# Minibinder design against a DNA-binding MarR family transcriptional regulator

Target sequence: MGVGDVNKHREIGKYISILQRLSNIYFANELSSYQIGCGQQFFLLQIFKNPGISLQELASNGSFDKATATRAVKKLEEEAYVRTETDGEDKRVRHIYATEKAKMVVDITRNSVDFLTEVMLEGFTEEERDSAEAFLIRMADNSYRHIIANKGKE

Starting binder: QSKEAIHNEQYALQLAALQAAGPKTDEEMEALMSDLKEAFFAFAEPEIKAIIAEAGGADPEKVYDRALSNFEDMWKNLNDYLWVYFEMHLQ

Predicted starting complex, target first:
Amino acid sequence: MGVGDVNKHREIGKYISILQRLSNIYFANELSSYQIGCGQQFFLLQIFKNPGISLQELASNGSFDKATATRAVKKLEEEAYVRTETDGEDKRVRHIYATEKAKMVVDITRNSVDFLTEVMLEGFTEEERDSAEAFLIRMADNSYRHIIANKGKE
Amino acid sequence: QSKEAIHNEQYALQLAALQAAGPKTDEEMEALMSDLKEAFFAFAEPEIKAIIAEAGGADPEKVYDRALSNFEDMWKNLNDYLWVYFEMHLQ
């Protein structure tokens, strides 16, 4: 009565969370011997794809707070997966680069993403696979526009 | 003991606590997980001290930071296992 109409309630957010947690579990198992914390392989992948990315850019791209990104970069640097250089014009800015050591972790991460994708899509037709991806892309674009792009207003 | 053995033992203990508490809402689950996190790091404290002692004094702050980071990663993994169980089976 006073609760409102939940007849069309969608559990999309719940299952996004479940899939993210199962993905975290899988990658932790695949990377257990590389001294990389949960989720840090994706920071490394972003750094590998974007040589010289700043800490602020890294946090923004992943929708993480800066403290989370800082801890990930610190651990990656301690394990020699990345190195940092201070900006030549602004000492408060540091640029982050992947090292040669990072390549194996990047390769494992990419292969693990591909495998996990096939696990998630087991039994899907090609049409269902295309639709699932298209819908997730639309959801991500809608969310990014509302939450991130409006915050910056460019 | 191995990291896998510690993880499996901790998961069994924490899953039993989760099943016994039977949370129904995210708020109840968050409260339980806060208690379990505290218990986990109380368990981890003597293990970290043993690791520092075994290292023989070479850069104890670095040894501490690495050991703590490993237990933090283990906790994040256990947290995901328990939240998945809750969301799939209890909620």

All structures and binding effects here are computational predictions, with no experimental measurements behind them.

## Trial 1: N70→D, D80→N, Y81→R

These helix 3 swaps are predicted to cost affinity. Binder N80 keeps a hydrogen bond to target R21 but, being neutral, gives up the salt bridge, and the bond to target N24 also goes. R81 lies against target I25 as the tyrosine did, and D70 makes no lasting contact. The starting design remains the parent, the best design so far.

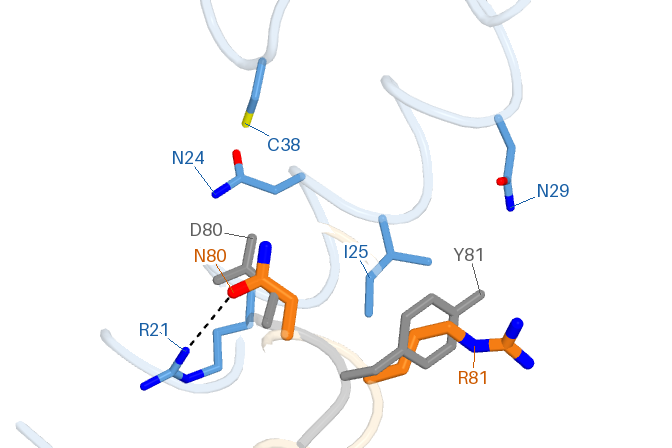
D80→N and Y81→R near target R21, N24 and I25, with old side chains gray, new ones orange and target residues blue. Each close-up shows one of several predicted models, with close polar atoms joined by dashes; the text follows the consensus of the predictions, so the two can differ.

## Trial 2: D65→N, R66→L, D73→L

This variant's modelled grip is looser than the parent's. The leucines remove helix 3's salt bridges to target E79 and K75, a likely cause, although L73 still rests on target G37. Position 65 has no stable contact either way.

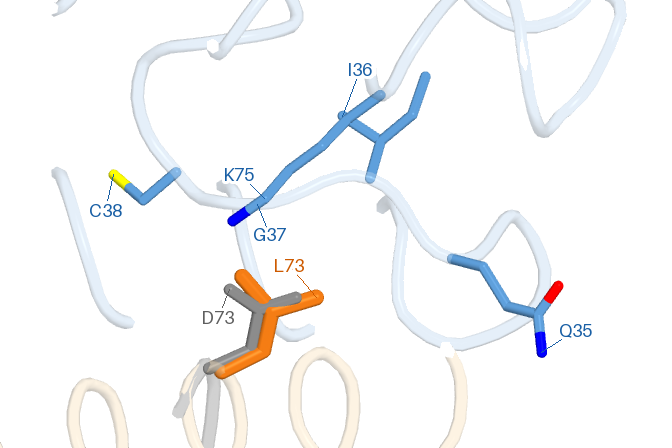
D73→L beside target G37 and K75.

## Trial 3: S69→V, K76→M, D80→N

The predicted grip tightens. On helix 3, V69 trades serine's hydrogen bond to target K75 for packing against target Q40, R71 and K75. M76 reaches target G39 and F64, where lysine made no lasting contact, and N80 again hydrogen-bonds to target R21.

Binder R66 and D73 lose their salt bridges to target E79 and K75, while binder K62 gains one to target E78. The added nonpolar packing plausibly outweighs the lost charge pairs, though no swap is tested alone. This variant becomes the parent.

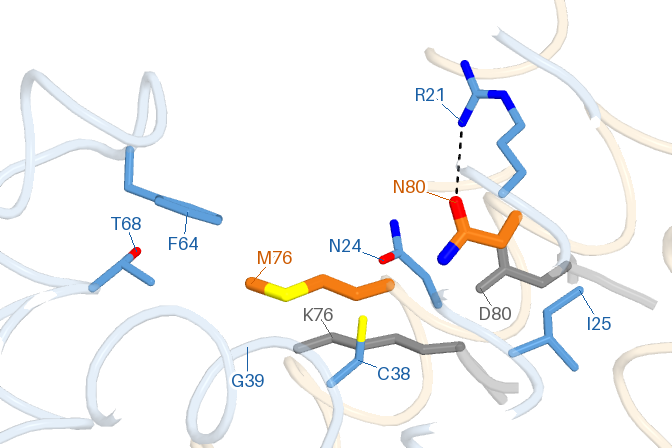
D80→N and K76→M with target R21, I25, G39 and F64.

## Trial 4: K3→E, Y81→R, M88→F

Complex formation is predicted to suffer. Binder R81 adds a hydrogen bond to target N29, F88 stays on target I18, and E3 in helix 1 makes no stable contact. Elsewhere, binder M76 leaves target F64 and binder E87 loses hydrogen bonds to target K14 and S17, which may outweigh the gains.

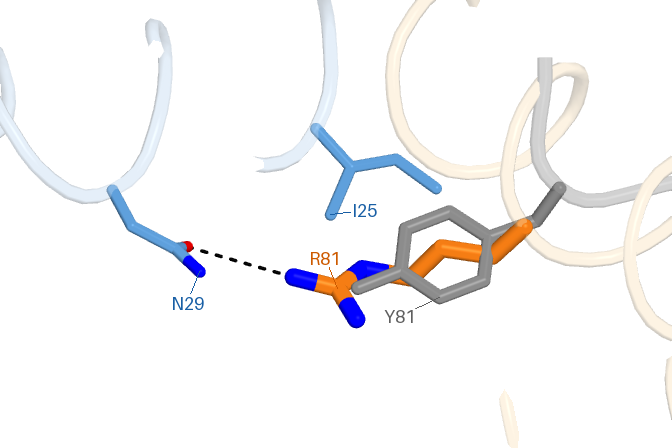
Y81→R beside target I25 and N29.

## Trial 5: K3→E, R66→I, E87→A

In the model, these swaps appear to compromise binding severely, and the binder cannot be placed reliably. In the parent, R66 pairs with target E78, while E87 pairs with target R21 and hydrogen-bonds to target S17. Isoleucine and alanine can do neither job, so both ends of the interface probably weaken.

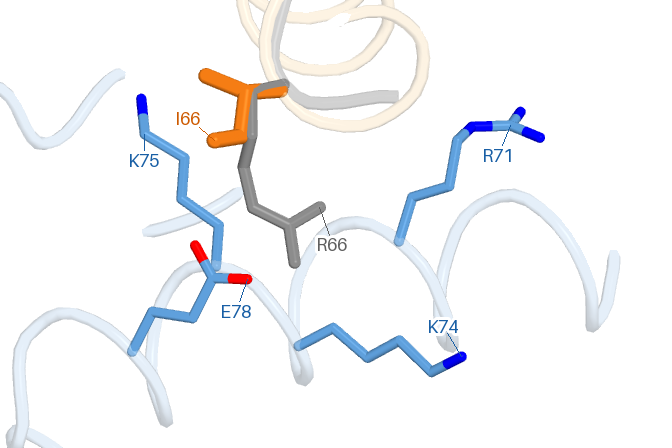
R66→I, laid onto the parent's pose, near target K75 and E78.

## Trial 6: D65→Q, L68→M, N80→G

Predicted binding is greatly impaired. Binder Q65 and M68 still lean on target R71, but G80 loses the bond to target R21 and only grazes I25. Glycine also tends to destabilize helices. Farther along helix 3, the K62 salt bridge to target E78 and the D73 bond to target Q40 disappear.

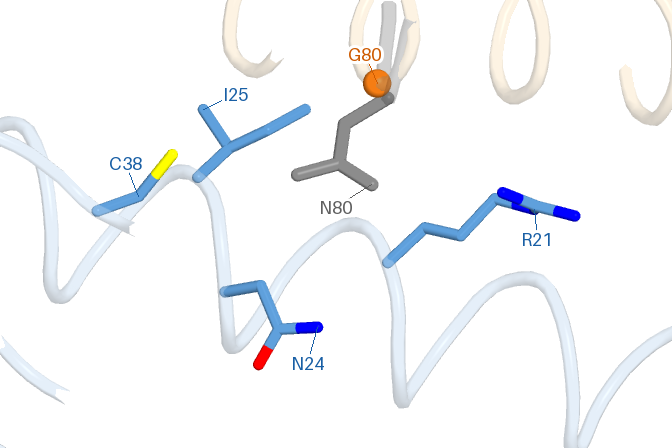
N80→G facing target R21 and I25.

## Trial 7: K62→N, Y81→F, V84→A, M88→I

The predicted outcome is a large loss of affinity, with no dependable docked arrangement. Binder N62 cannot form a salt bridge to target E78, and A84 offers less surface than valine to target R21 and L22. The other swaps keep nonpolar groups at the positions that met target I25 and I18.

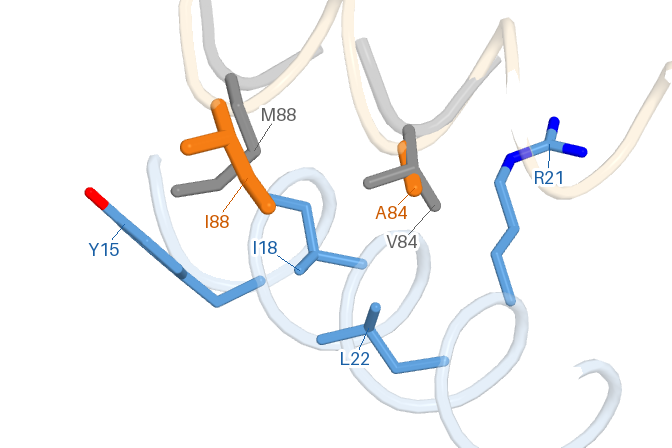
V84→A and M88→I near target I18, R21 and L22.

## Trial 8: L68→Q, D73→T, E87→Y

The computed grip is much looser than before. Binder T73 stays on target G37 but loses aspartate's hydrogen bonds to the target's G39 backbone and Q40. Y87 lies against target K14 and I18, giving up glutamate's links to S17 and R21, and Q68 remains on target R71. Binder K62 and M76 also lose target E78 and F64, so the damage is hard to localize.

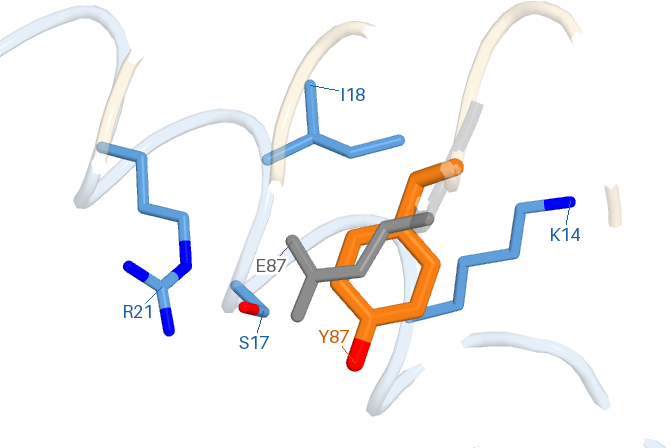
E87→Y among target K14, S17, I18 and R21.

## Trial 9: L68→I, E72→A, M88→L

The modelled grip loosens sharply. Binder A72 loses the salt bridge to target R71, and I68 hardly reaches that arginine, while L88 keeps contact with target I18. New salt bridges from binder D65 to target R71 and K74 do not rescue the design, suggesting that close packing around R71 matters alongside charge.

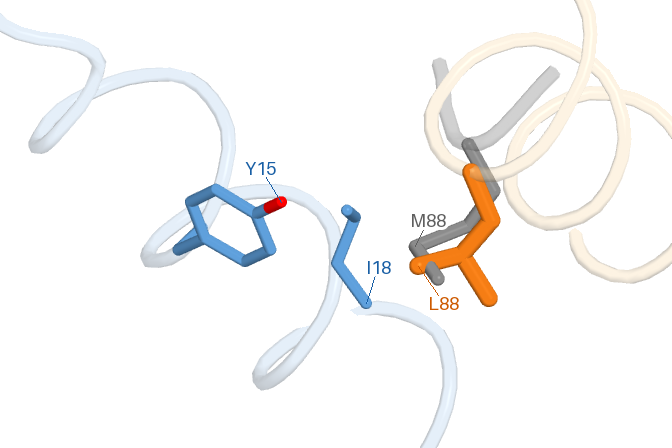
M88→L beside target Y15 and I18.

## Trial 10: N70→Y, E72→L, M76→L, N80→E

These swaps bring a large predicted setback for complex formation, leaving the binding geometry uncertain. They replace the parent's partners for target K75, R71, F64 and R21, respectively. Leucine at binder position 72 cannot pair with arginine, but the individual effects cannot be separated.

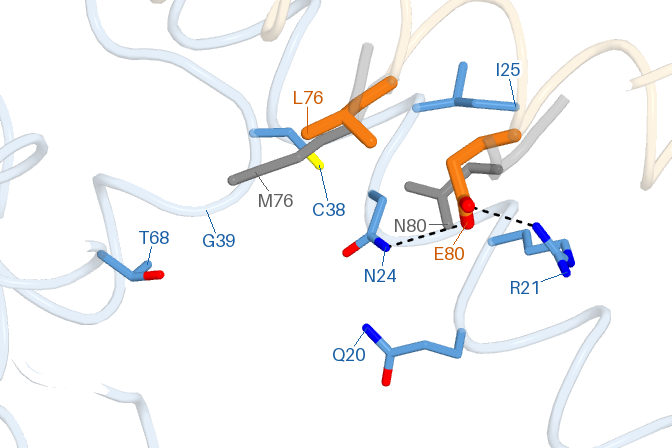
N80→E and M76→L near target R21, I25 and G39.

## Trial 11: R66→F, L68→S, N80→M

The prediction points to badly compromised binding, with no trustworthy placement. Binder F66 lacks the charge that paired with target E78, S68 has little surface to lay against target R71, and M80 lacks the amide that bonded to target R21.

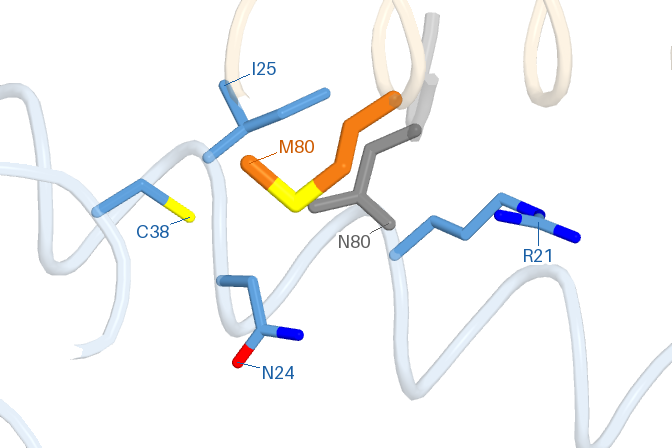
N80→M near target R21, N24 and I25.

## Trial 12: K62→Y, L68→F, V84→S

Computed binding is heavily impaired, and the model settles on no convincing complex. Binder Y62 removes a charge partner for target E78, and F68 adds bulk where leucine met target R71. Small, polar S84 is probably a poor substitute for valine against target L22.

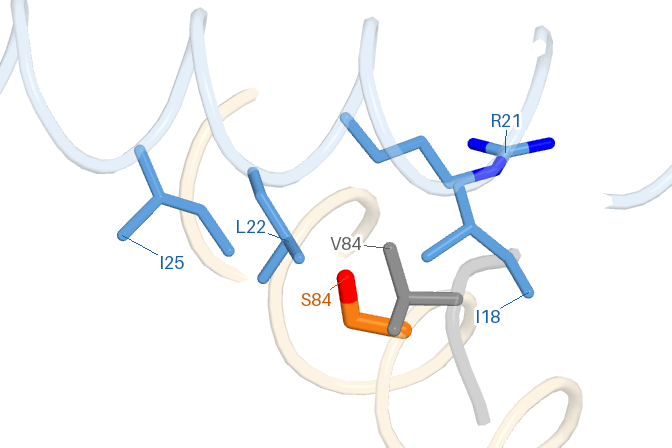
V84→S facing target R21 and L22.

## Trial 13: V69→E, E72→D, N80→S, W83→E

Predicted affinity falls steeply, and the binder's position is unresolved. The glutamates replace valine's packing around target Q40, R71 and K75 and tryptophan's cover of target R21. The other swaps shorten side chains that bonded to target R71 and R21. Extra negative charge seems insufficient, even on this basic surface.

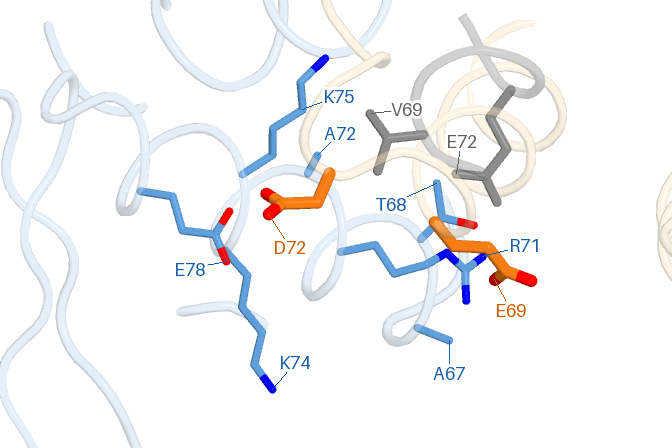
V69→E and E72→D, laid onto the parent's pose, near target R71 and K75.

## Trial 14: D65→E, R66→A, E87→R

This variant is expected to grip less tightly than the parent. Binder E65 gains a salt bridge to target K74, but A66 loses contact, and target E78 loses both its partners, binder K62 and R66. R87 retains a hydrogen bond to target S17 yet puts positive charge beside target R21, which is probably unfavorable.

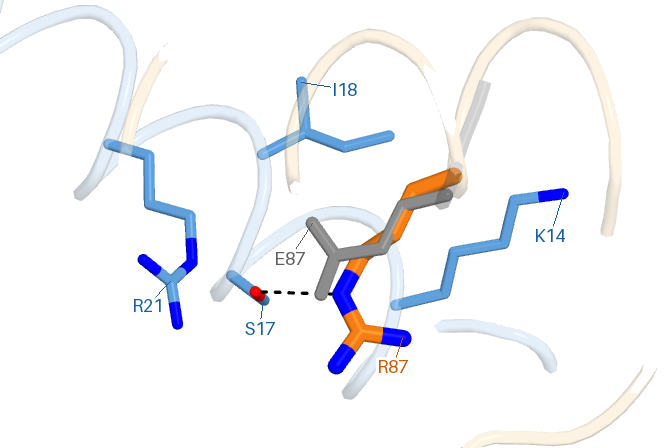
E87→R among target K14, S17, I18 and R21.

## Trial 15: L68→F, V69→L, E72→K

The predicted grip slackens greatly. All three binder positions lose target R71: F68 and K72 make no stable contacts, and L69 keeps only target K75. Larger side chains may fit poorly here, and lysine would repel the arginine that glutamate attracted.

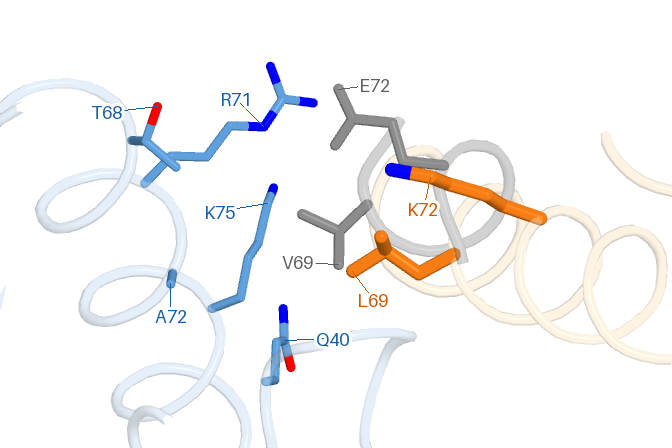
V69→L and E72→K near target Q40, R71 and K75.

## Trial 16: A5→E, A50→K, N70→D, E87→Y

The computed consequence for complex formation is a gain. Binder D70 turns a hydrogen bond with target K75 into a salt bridge. Y87 lies against target K14 and I18 and keeps the backbone hydrogen bond to K14. It gives up target S17 and R21, but binder N79 now bonds to R21. E5 and K50, in helices 1 and 2, have no lasting target contact.

N70→D and E87→Y each appeared in a weaker variant earlier, so their value may depend on the accompanying swaps. This variant becomes the parent.

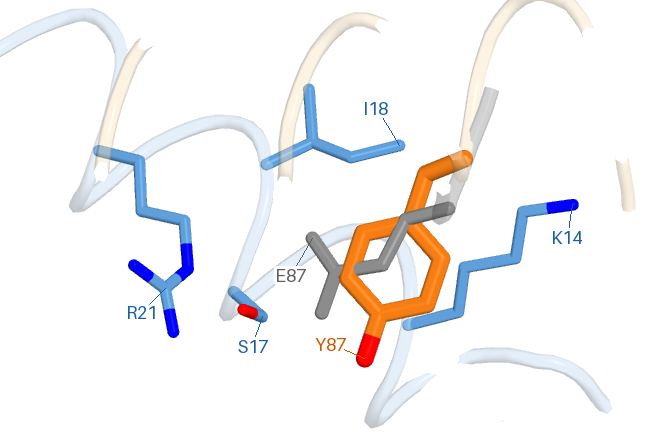
E87→Y with target K14, S17, I18 and R21.

## Trial 17: M76→L, N79→E, W83→D

In the model, these swaps appear to hurt binding badly. Binder L76 keeps target F64 but loses C38 and G39, perhaps lacking methionine's reach. E79 on the binder drops the bond to target R21. D83 forms a salt bridge with R21, but the design still loses, possibly for want of tryptophan's broad ring.

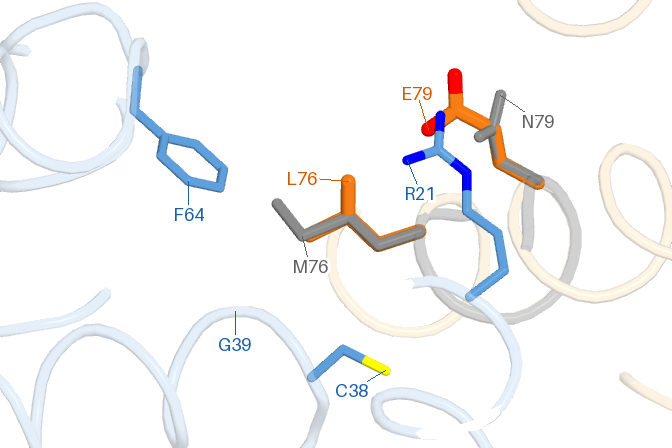
M76→L and N79→E near target R21, C38, G39 and F64.

## Trial 18: L68→E, D70→E, E72→D, Q91→H

Binding is predicted to be impaired. Binder E70 and D72 preserve the salt bridges to target K75 and R71, and the terminal H91 adds a hydrogen bond to target K14. However, E68 only brushes target R71, binder D65 and V69 lose packing on target R71 and Q40, and binder K62 loses target E78. These losses seem to outweigh the new polar contacts.

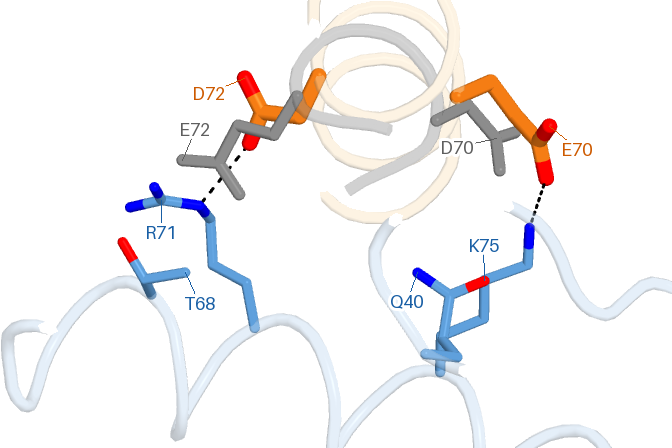
E72→D and D70→E near target R71 and K75.

## Final design

The trial 16 variant is the best overall, with a confidently modelled interface and far better predicted binding than the start. It carries S69→V, K76→M and D80→N from trial 3, plus A5→E, A50→K, N70→D and E87→Y.

Final binder: QSKEEIHNEQYALQLAALQAAGPKTDEEMEALMSDLKEAFFAFAEPEIKKIIAEAGGADPEKVYDRALVDFEDMWMNLNNYLWVYFYMHLQ

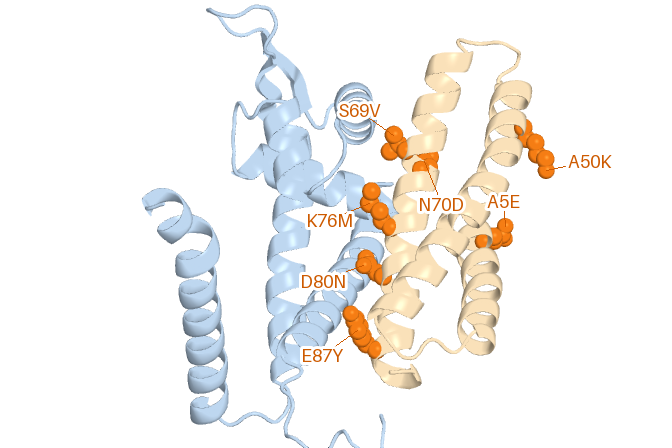
The final complex, with the target pale blue, the binder pale orange and side chains that differ from the start as orange spheres.

## What the target wants

The predictions favor a long helix 3 that combines snug packing with well-placed charges. Every trial combines swaps, so each positional preference is an inference.

At one end, the favored binder has basic K62 and R66 for target E78, and acidic D70 and E72 for target K75 and R71. Nonpolar L68 and compact V69 pack against target R71. In the middle, D73 hydrogen-bonds to target G39 and Q40, while flexible M76 covers target C38, G39 and F64.

At the other end, the amides of binder N79 and N80 bond to target R21, and W83 lies against it. Binder Y81, V84, Y87 and M88 supply aromatic or nonpolar surface for target I25, L22 and I18.

The predictions argue against stripping target E78 or R71 of their charge partners, replacing binder L68, shrinking binder N80 or V84, and placing positive charge beside the target's arginines. They also discourage trading established packing for extra salt bridges.